# A nanobody against a Thorarchaeota HTH domain-containing protein

A phenylalanine on a target strand offers its ring to the nanobody, in a site that also takes in a helix and several glutamates. The target is an HTH domain-containing protein from Candidatus Thorarchaeota, possibly just one domain of it. All structures and effects described here come from computation, not experiment.

Target: MELDEIKTKTERELRYRRGRSRNYPRFKKLLAKYKEVGEPMSLEDVEKYMGVTHHTLRGYAKDLNMKMIIFTDEEGNRWLAFKEYPK

Starting nanobody: QVQLQESGGGLVQPGGSLRLSCAASGLSISGAIMSWYRQAPGKERELVATTYPFPGSTQYADSVKGRFTISRDNAKNTVSLQMNSLKPEDTAVYYCNLWKYVGGVQGDYWGQGTQVTVSS

Backbone model:
């Protein structure tokens, strides 16, 4: 590792914020769609749309005071629903 | 306009069975998270069982696992709770809950409750 390959704290924080900046607005649009339709969404399709796993999505939901619920139907398909935490 | 009507409560001896029913009107339960809660005198209301919008997608409180079965019938707009091997500690008022977003706004509806008494 060459000395000039060492990343500063600022450069790492900018990359983190840039990634969250793109994905967080996409998640808000997803959540708004869910609230409007009122039906569960395919977990696989949501992960493809967001480009992240459900672990990251759960973090976004928690930041918005939403509980993310994953459930499996009798055919083994996984689905996603959201519920607001009690205020 | 949305109403939940519970039925099937009563007095039963320990080891007995009861079947609770909850009929919804004014809103389809399709897509809704349906739950049964219970509240014993002097205690906080607790979650008993939940059925998610698809068949076979259920969760239970540890205290009722293997004894209670929640089921839903979207066509009849009803949810039921089969309670077997009842114990005195199951004595409570049982409430049906419907949770669903409607047009971007959360809907959180409750029935009036039905009394279950298990007397030794």

Numbering is sequential along each chain, with no antibody scheme. Each variant mutates the running best nanobody and is compared with it.

## CDR2 and the surrounding aromatic contacts

With arginine in place of Pro55, predicted binding is improved. The proline only grazes the target's Asp73 and Glu74, whereas arginine lies against Glu74 and forms a salt bridge, which probably explains the gain. This becomes the running best.

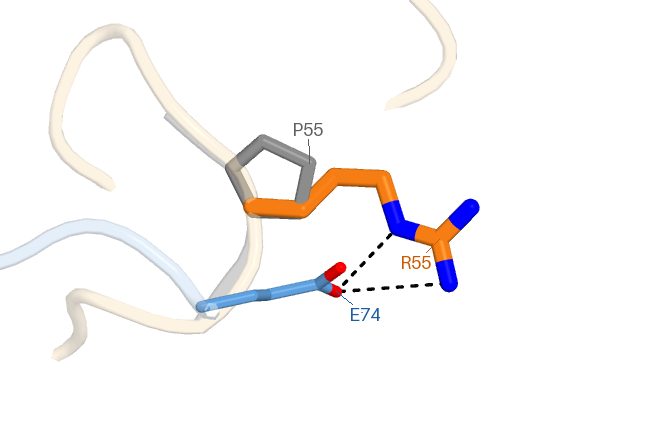
Arginine in place of Pro55 beside Glu74, with the old side chain gray, the new one orange and target residues blue. The close-ups each come from a single predicted structure, whose polar contacts are dashed; the text follows the consensus of the predictions, so the two can differ.

Phenylalanine in place of both Tyr52 and Tyr101, with arginine in place of Trp99, is computed to be highly unfavorable. The original rings rest on the target: Tyr52 on Ile69 and Phe71, Trp99 on Lys83, and Tyr101 on Tyr34, Lys35 and Met66. The variant cannot be placed reliably. Losing Tyr101's hydrogen bond to Glu84 or bringing positive charge near Lys83 could contribute.

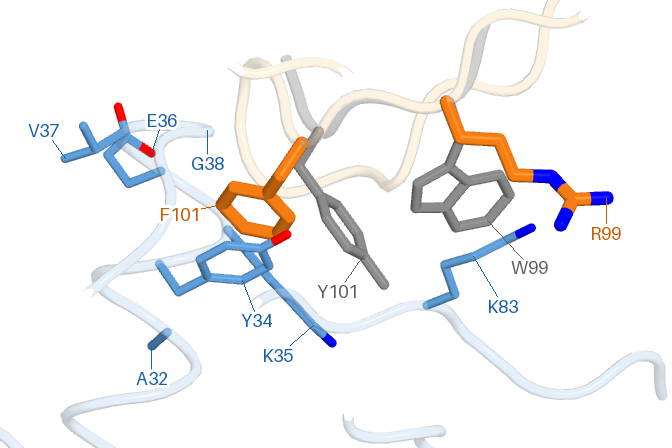
Phenylalanine 101 and arginine 99 near the target's Tyr34 and Lys83, overlaid on the earlier pose.

Leucine in place of Gly31 and lysine in place of Phe54 give what is expected to be a stronger binder. Leucine turns a glancing contact into packing on the target's Val37 and Glu39. Lysine gives up the ring's contacts with Phe71 and Asp73, keeps Pro40 and Trp79, and forms a salt bridge with Glu39. The nanobody's Gly103 also gains a backbone hydrogen bond with Glu36. Either mutation could be responsible, and both carry forward.

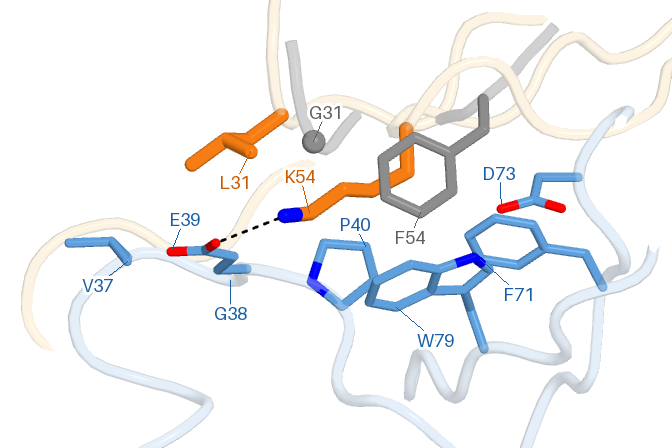
Lysine 54 and leucine 31 among the target's Val37, Glu39, Pro40 and Trp79.

## CDR3 and the target helix

Predicted binding is greatly reduced by histidine in place of Val102 and arginine in place of Gly104. Val102 only brushes the target's Lys35 and Glu36, while Gly104 bonds to Lys35 backbone to backbone. No dependable pose emerges, perhaps because arginine crowds that close approach.

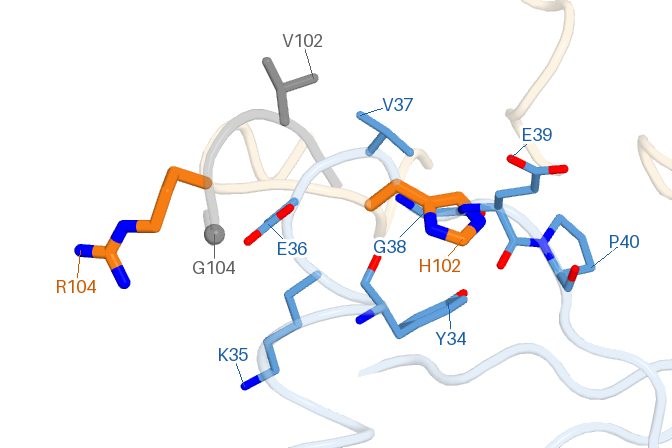
Histidine 102 and arginine 104 near the target's Lys35 and Glu36, overlaid on the earlier pose.

Arginine in place of Trp99, with proline in place of Val102, is expected to make a much weaker binder. Its position on the target is uncertain. Tryptophan's packing on the target's Lys83 gives way to a like charge, and proline may restrict the loop's shape.

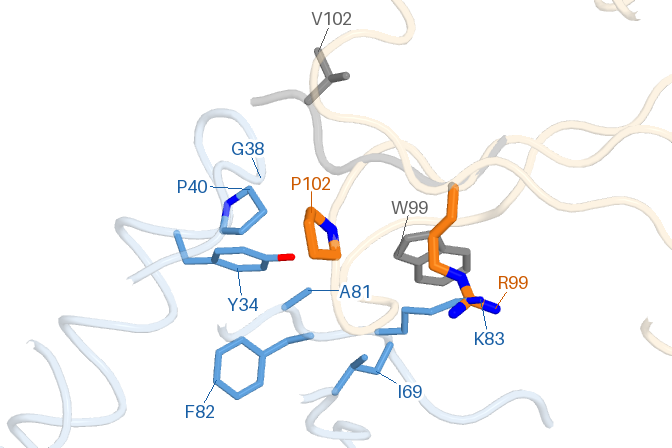
Proline 102 and arginine 99 near the target's Tyr34 and Lys83, overlaid on the earlier pose.

Alanine in place of Pro53, aspartate in place of Lys100 and phenylalanine in place of Tyr101 are together computed to be very unfavorable. The model settles on no binding arrangement. Pro53 normally sits against the target's Pro40 and Phe71, and Lys100 skims Val37. Phenylalanine again lacks the hydroxyl for bonding to Glu84, though that loss is not tested alone.

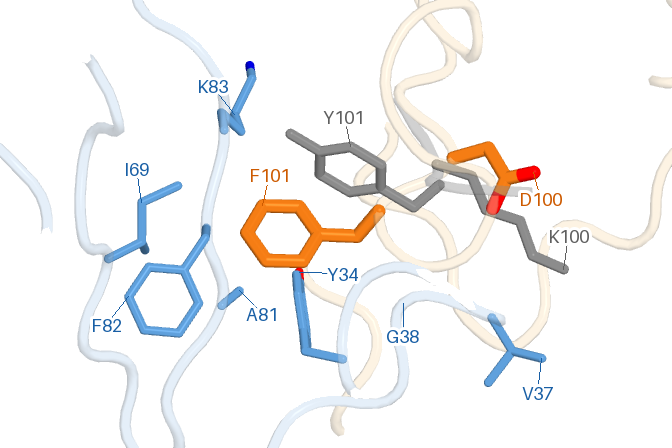
Phenylalanine 101 and aspartate 100 near the target's Tyr34 and Val37, overlaid on the earlier pose.

With alanine in place of Tyr101 and tyrosine in place of Gly103, predicted binding is sharply reduced. Alanine removes the ring spanning the target's Tyr34, Lys35, Met66 and Glu84, while tyrosine adds bulk where the backbone meets Glu36. With no trustworthy pose, the cause stays open.

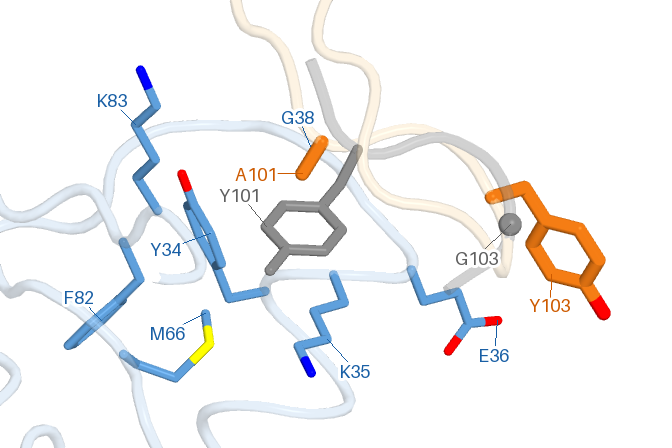
Alanine 101 and tyrosine 103 near the target's Tyr34, Glu36 and Met66.

A variant with histidine in place of Leu31, leucine in place of Gly104 and isoleucine in place of Val105 is expected to be a far weaker binder. It has no reliable placement. Histidine makes the contact with the target's Val37 and Glu39 more polar, and the other mutations enlarge the loop beside Lys35, which Val105 scarcely reaches.

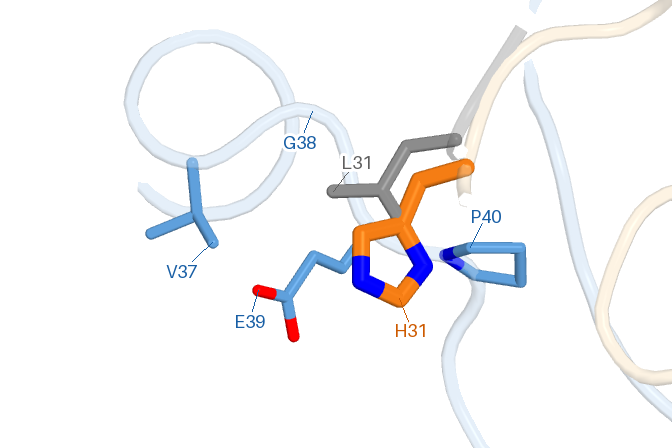
Histidine in place of Leu31 beside the target's Val37 and Glu39.

Aspartate in place of Gly104, on its own, is computed to be strongly unfavorable. The backbone hydrogen bond with the target's Lys35 disappears, leaving only faint contact with Ala32, Lys35 and Glu36. A close backbone fit seems to matter more here than a charge opposite to the lysine's.

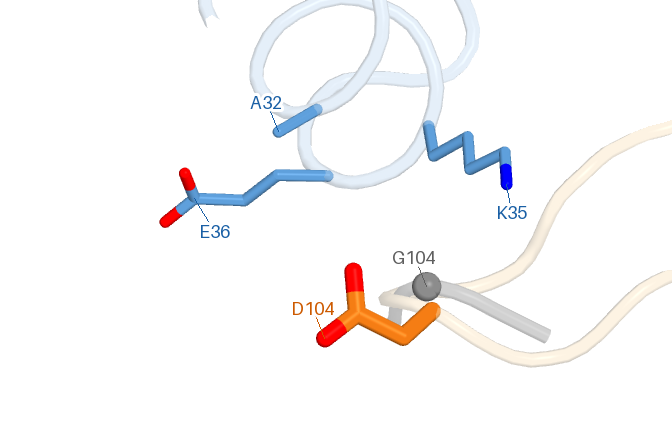
Aspartate in place of Gly104 beside the target's Ala32, Lys35 and Glu36.

## The target strands and the flanks of CDR3

Valine in place of Tyr52 and histidine in place of both Ser57 and Gln106 leave predicted binding greatly reduced. The pose is unresolved. Valine offers less surface to the target's Ile69 and Phe71, and the histidines may disturb hydrogen bonds from Ser57 to Thr72 and from Gln106 to Glu84.

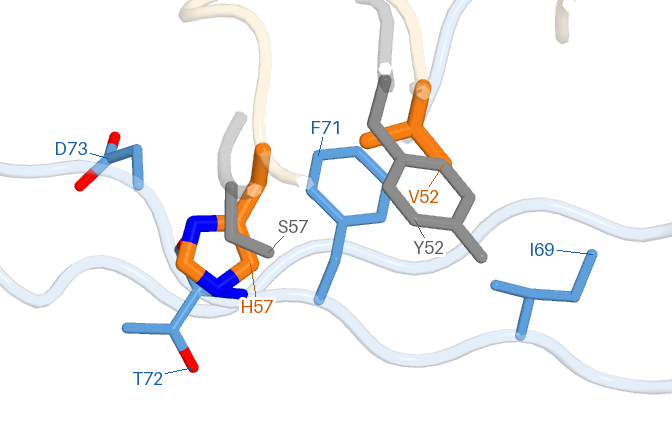
Histidine 57 and valine 52 near the target's Ile69, Phe71 and Thr72.

Methionine in place of Leu31, glutamate in place of Tyr52 and serine in place of Gly104 are expected to yield a much weaker binder. Methionine trades the target's Val37 for Pro40, and glutamate retains Phe71 but loses Ile69, plausibly suiting this nonpolar patch poorly. Serine keeps the backbone bond to Lys35. The nanobody also loses Lys54's salt bridge and Gly103's bond to Glu36.

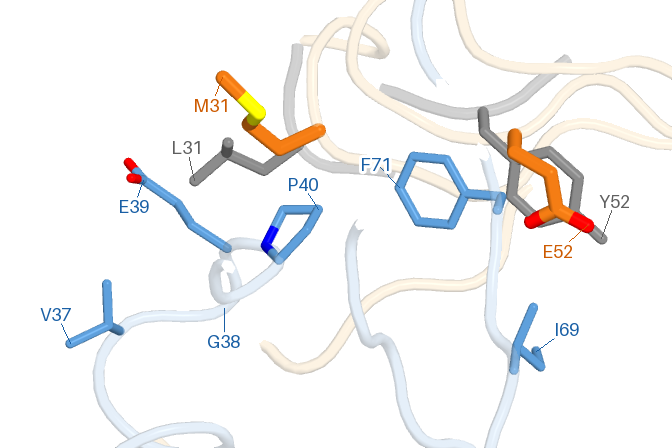
Methionine 31 and glutamate 52 near the target's Pro40, Ile69 and Phe71.

With serine in place of Gly104 and glutamate in place of Gln106, predicted binding is essentially unchanged. Serine preserves the bond to the target's Lys35 and adds packing there. Glutamate bonds to the backbone of Glu84 despite their like charges, while Gly103's bond to Glu36 is lost. Gains and losses may cancel, and the running best stays.

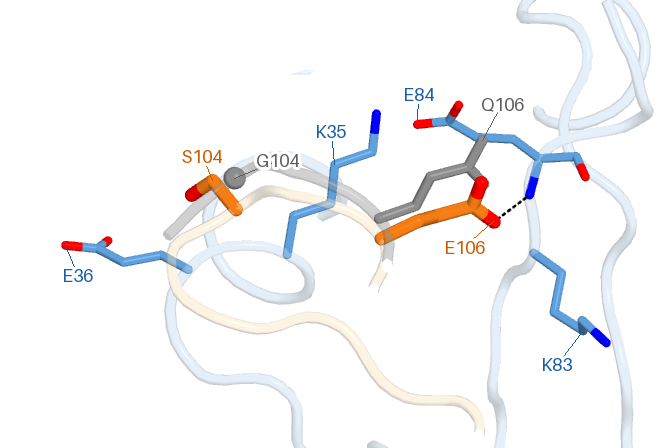
Serine 104 and glutamate 106 beside the target's Lys35 and Glu84.

Phenylalanine in place of Tyr52, glutamate in place of Gly104 and leucine in place of Val105 are computed to be highly unfavorable. No credible pose is found. A ring remains available for the target's Ile69 and Phe71, so glutamate, which resembles the earlier aspartate beside Lys35, is a plausible but unproven cause.

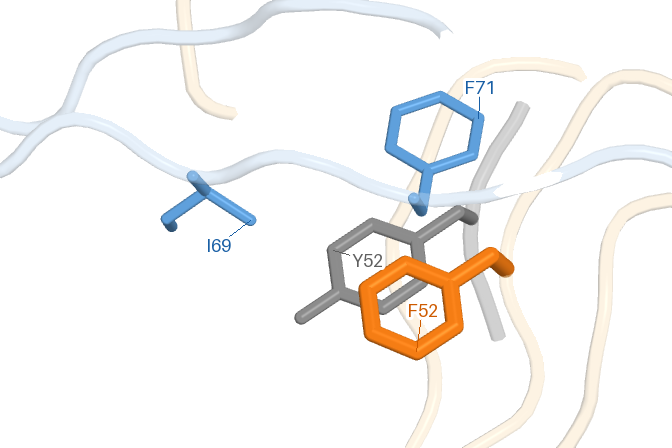
Phenylalanine in place of Tyr52 beside the target's Ile69 and Phe71.

## CDR1, CDR2 and neighboring positions

Predicted binding is improved by arginine in place of Ser30, phenylalanine in place of Leu31 and asparagine in place of Gly103. Position 30 makes no lasting contact before or after, and asparagine keeps the backbone bond to the target's Glu36. Phenylalanine extends leucine's packing on Val37 and Glu39 to Gly38 and Pro40. That broader cover may outweigh losing Lys54's salt bridge and Ser57's backbone-to-backbone bond with Thr72. This is the new running best.

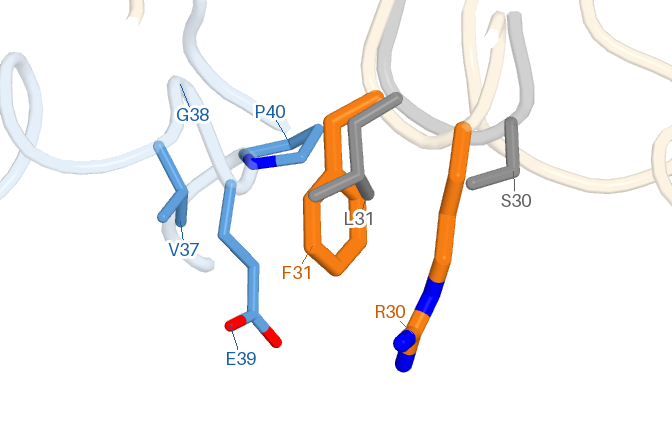
Phenylalanine 31 and arginine 30 near the target's Val37 through Pro40.

Glycine in place of Ile33, histidine in place of Tyr52 and serine in place of Gly56 give what is expected to be a far weaker binder. Its placement is uncertain. Ile33 and Gly56 hardly meet the target, so suspicion falls on Tyr52's packing against Ile69 and Phe71, although altered loop shape could also matter.

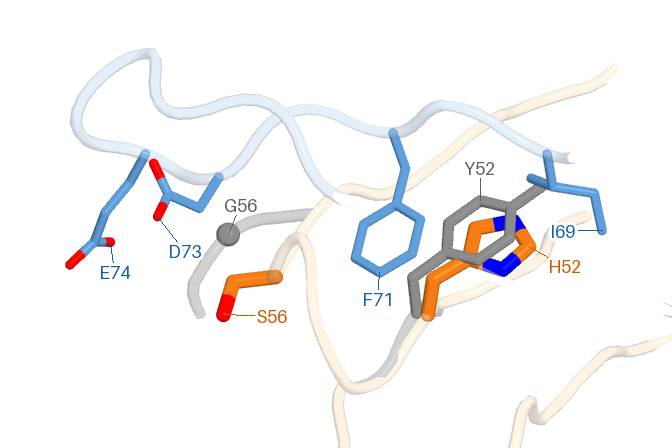
Histidine 52 and serine 56 near the target's Phe71 and Glu74, overlaid on the earlier pose.

Lysine in place of Ser57 is computed to be strongly unfavorable. Serine nestles against the target's Phe71 and hydrogen-bonds to the Thr72 backbone. Lysine loses the packing and bonds to Thr72 only through its own backbone, suggesting that a small polar side chain fits better.

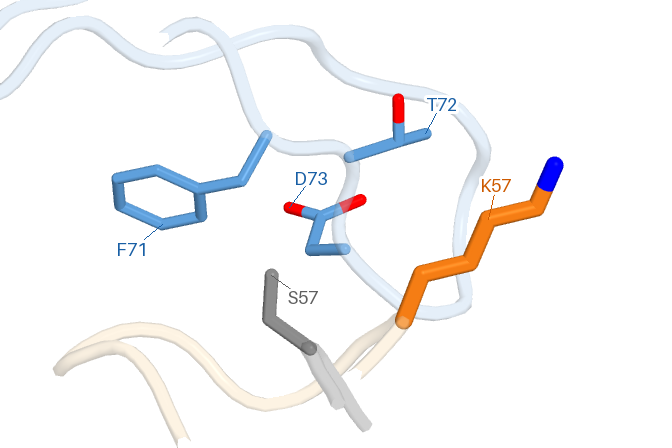
Lysine in place of Ser57 beside the target's Phe71 and Thr72.

With tyrosine in place of Lys100, predicted binding is much reduced. Tyrosine turns a marginal contact with the target's Val37 into a hydrogen bond to its backbone. Lys54's salt bridge and Ser57's backbone bond return, but Phe31 leaves Gly38 and Ser57's side chain loses Thr72. These mixed changes do not clearly explain so large a drop.

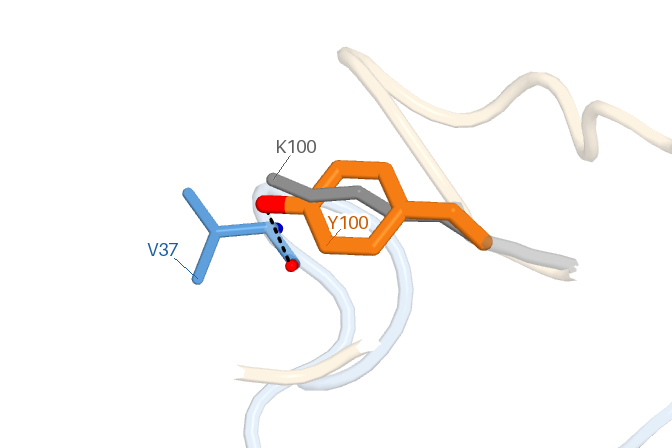
Tyrosine in place of Lys100 beside the target's Val37.

## The whole interface

The best design carries Arg30, Phe31, Lys54, Arg55 and Asn103. It has a confidently modelled interface and is expected to be a much stronger binder than the start.

Final nanobody: QVQLQESGGGLVQPGGSLRLSCAASGLSIRFAIMSWYRQAPGKERELVATTYPKRGSTQYADSVKGRFTISRDNAKNTVSLQMNSLKPEDTAVYYCNLWKYVNGVQGDYWGQGTQVTVSS

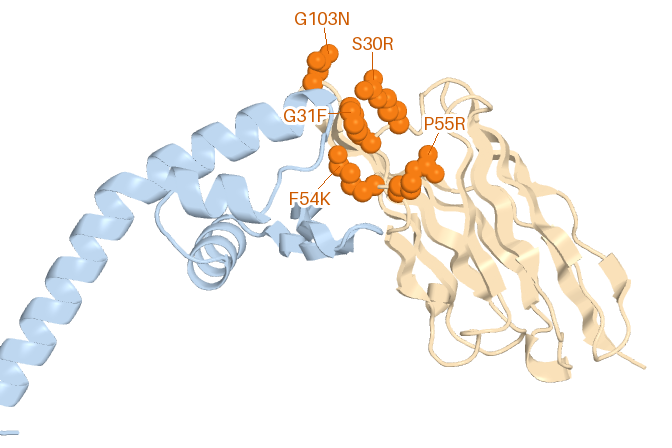
The final complex, with the target pale blue, the nanobody pale orange and side chains that differ from the start as orange spheres.

The predictions favor a broad hydrophobic side chain at nanobody position 31, covering the target's Val37 through Pro40, and arginine at 55 to pair with Glu74. Lys54 packs on Pro40, Phe71 and Trp79, and its salt bridge appears dispensable. Around the target's Phe71, they favor keeping Tyr52, Pro53 and the small, polar Ser57.

In CDR3, Trp99 covers the target's Phe82 and Lys83, and Tyr101 bridges the helix and Glu84, which Gln106 also contacts. The case for keeping Tyr52, Pro53, Trp99 and Tyr101 rests on combined mutations only. Positions 103 and 104 hold the helix through backbone bonds, with 104 best left as glycine or possibly serine. The clearest things to avoid, each computed to be very unfavorable alone, are aspartate at 104, lysine at 57 and tyrosine at 100.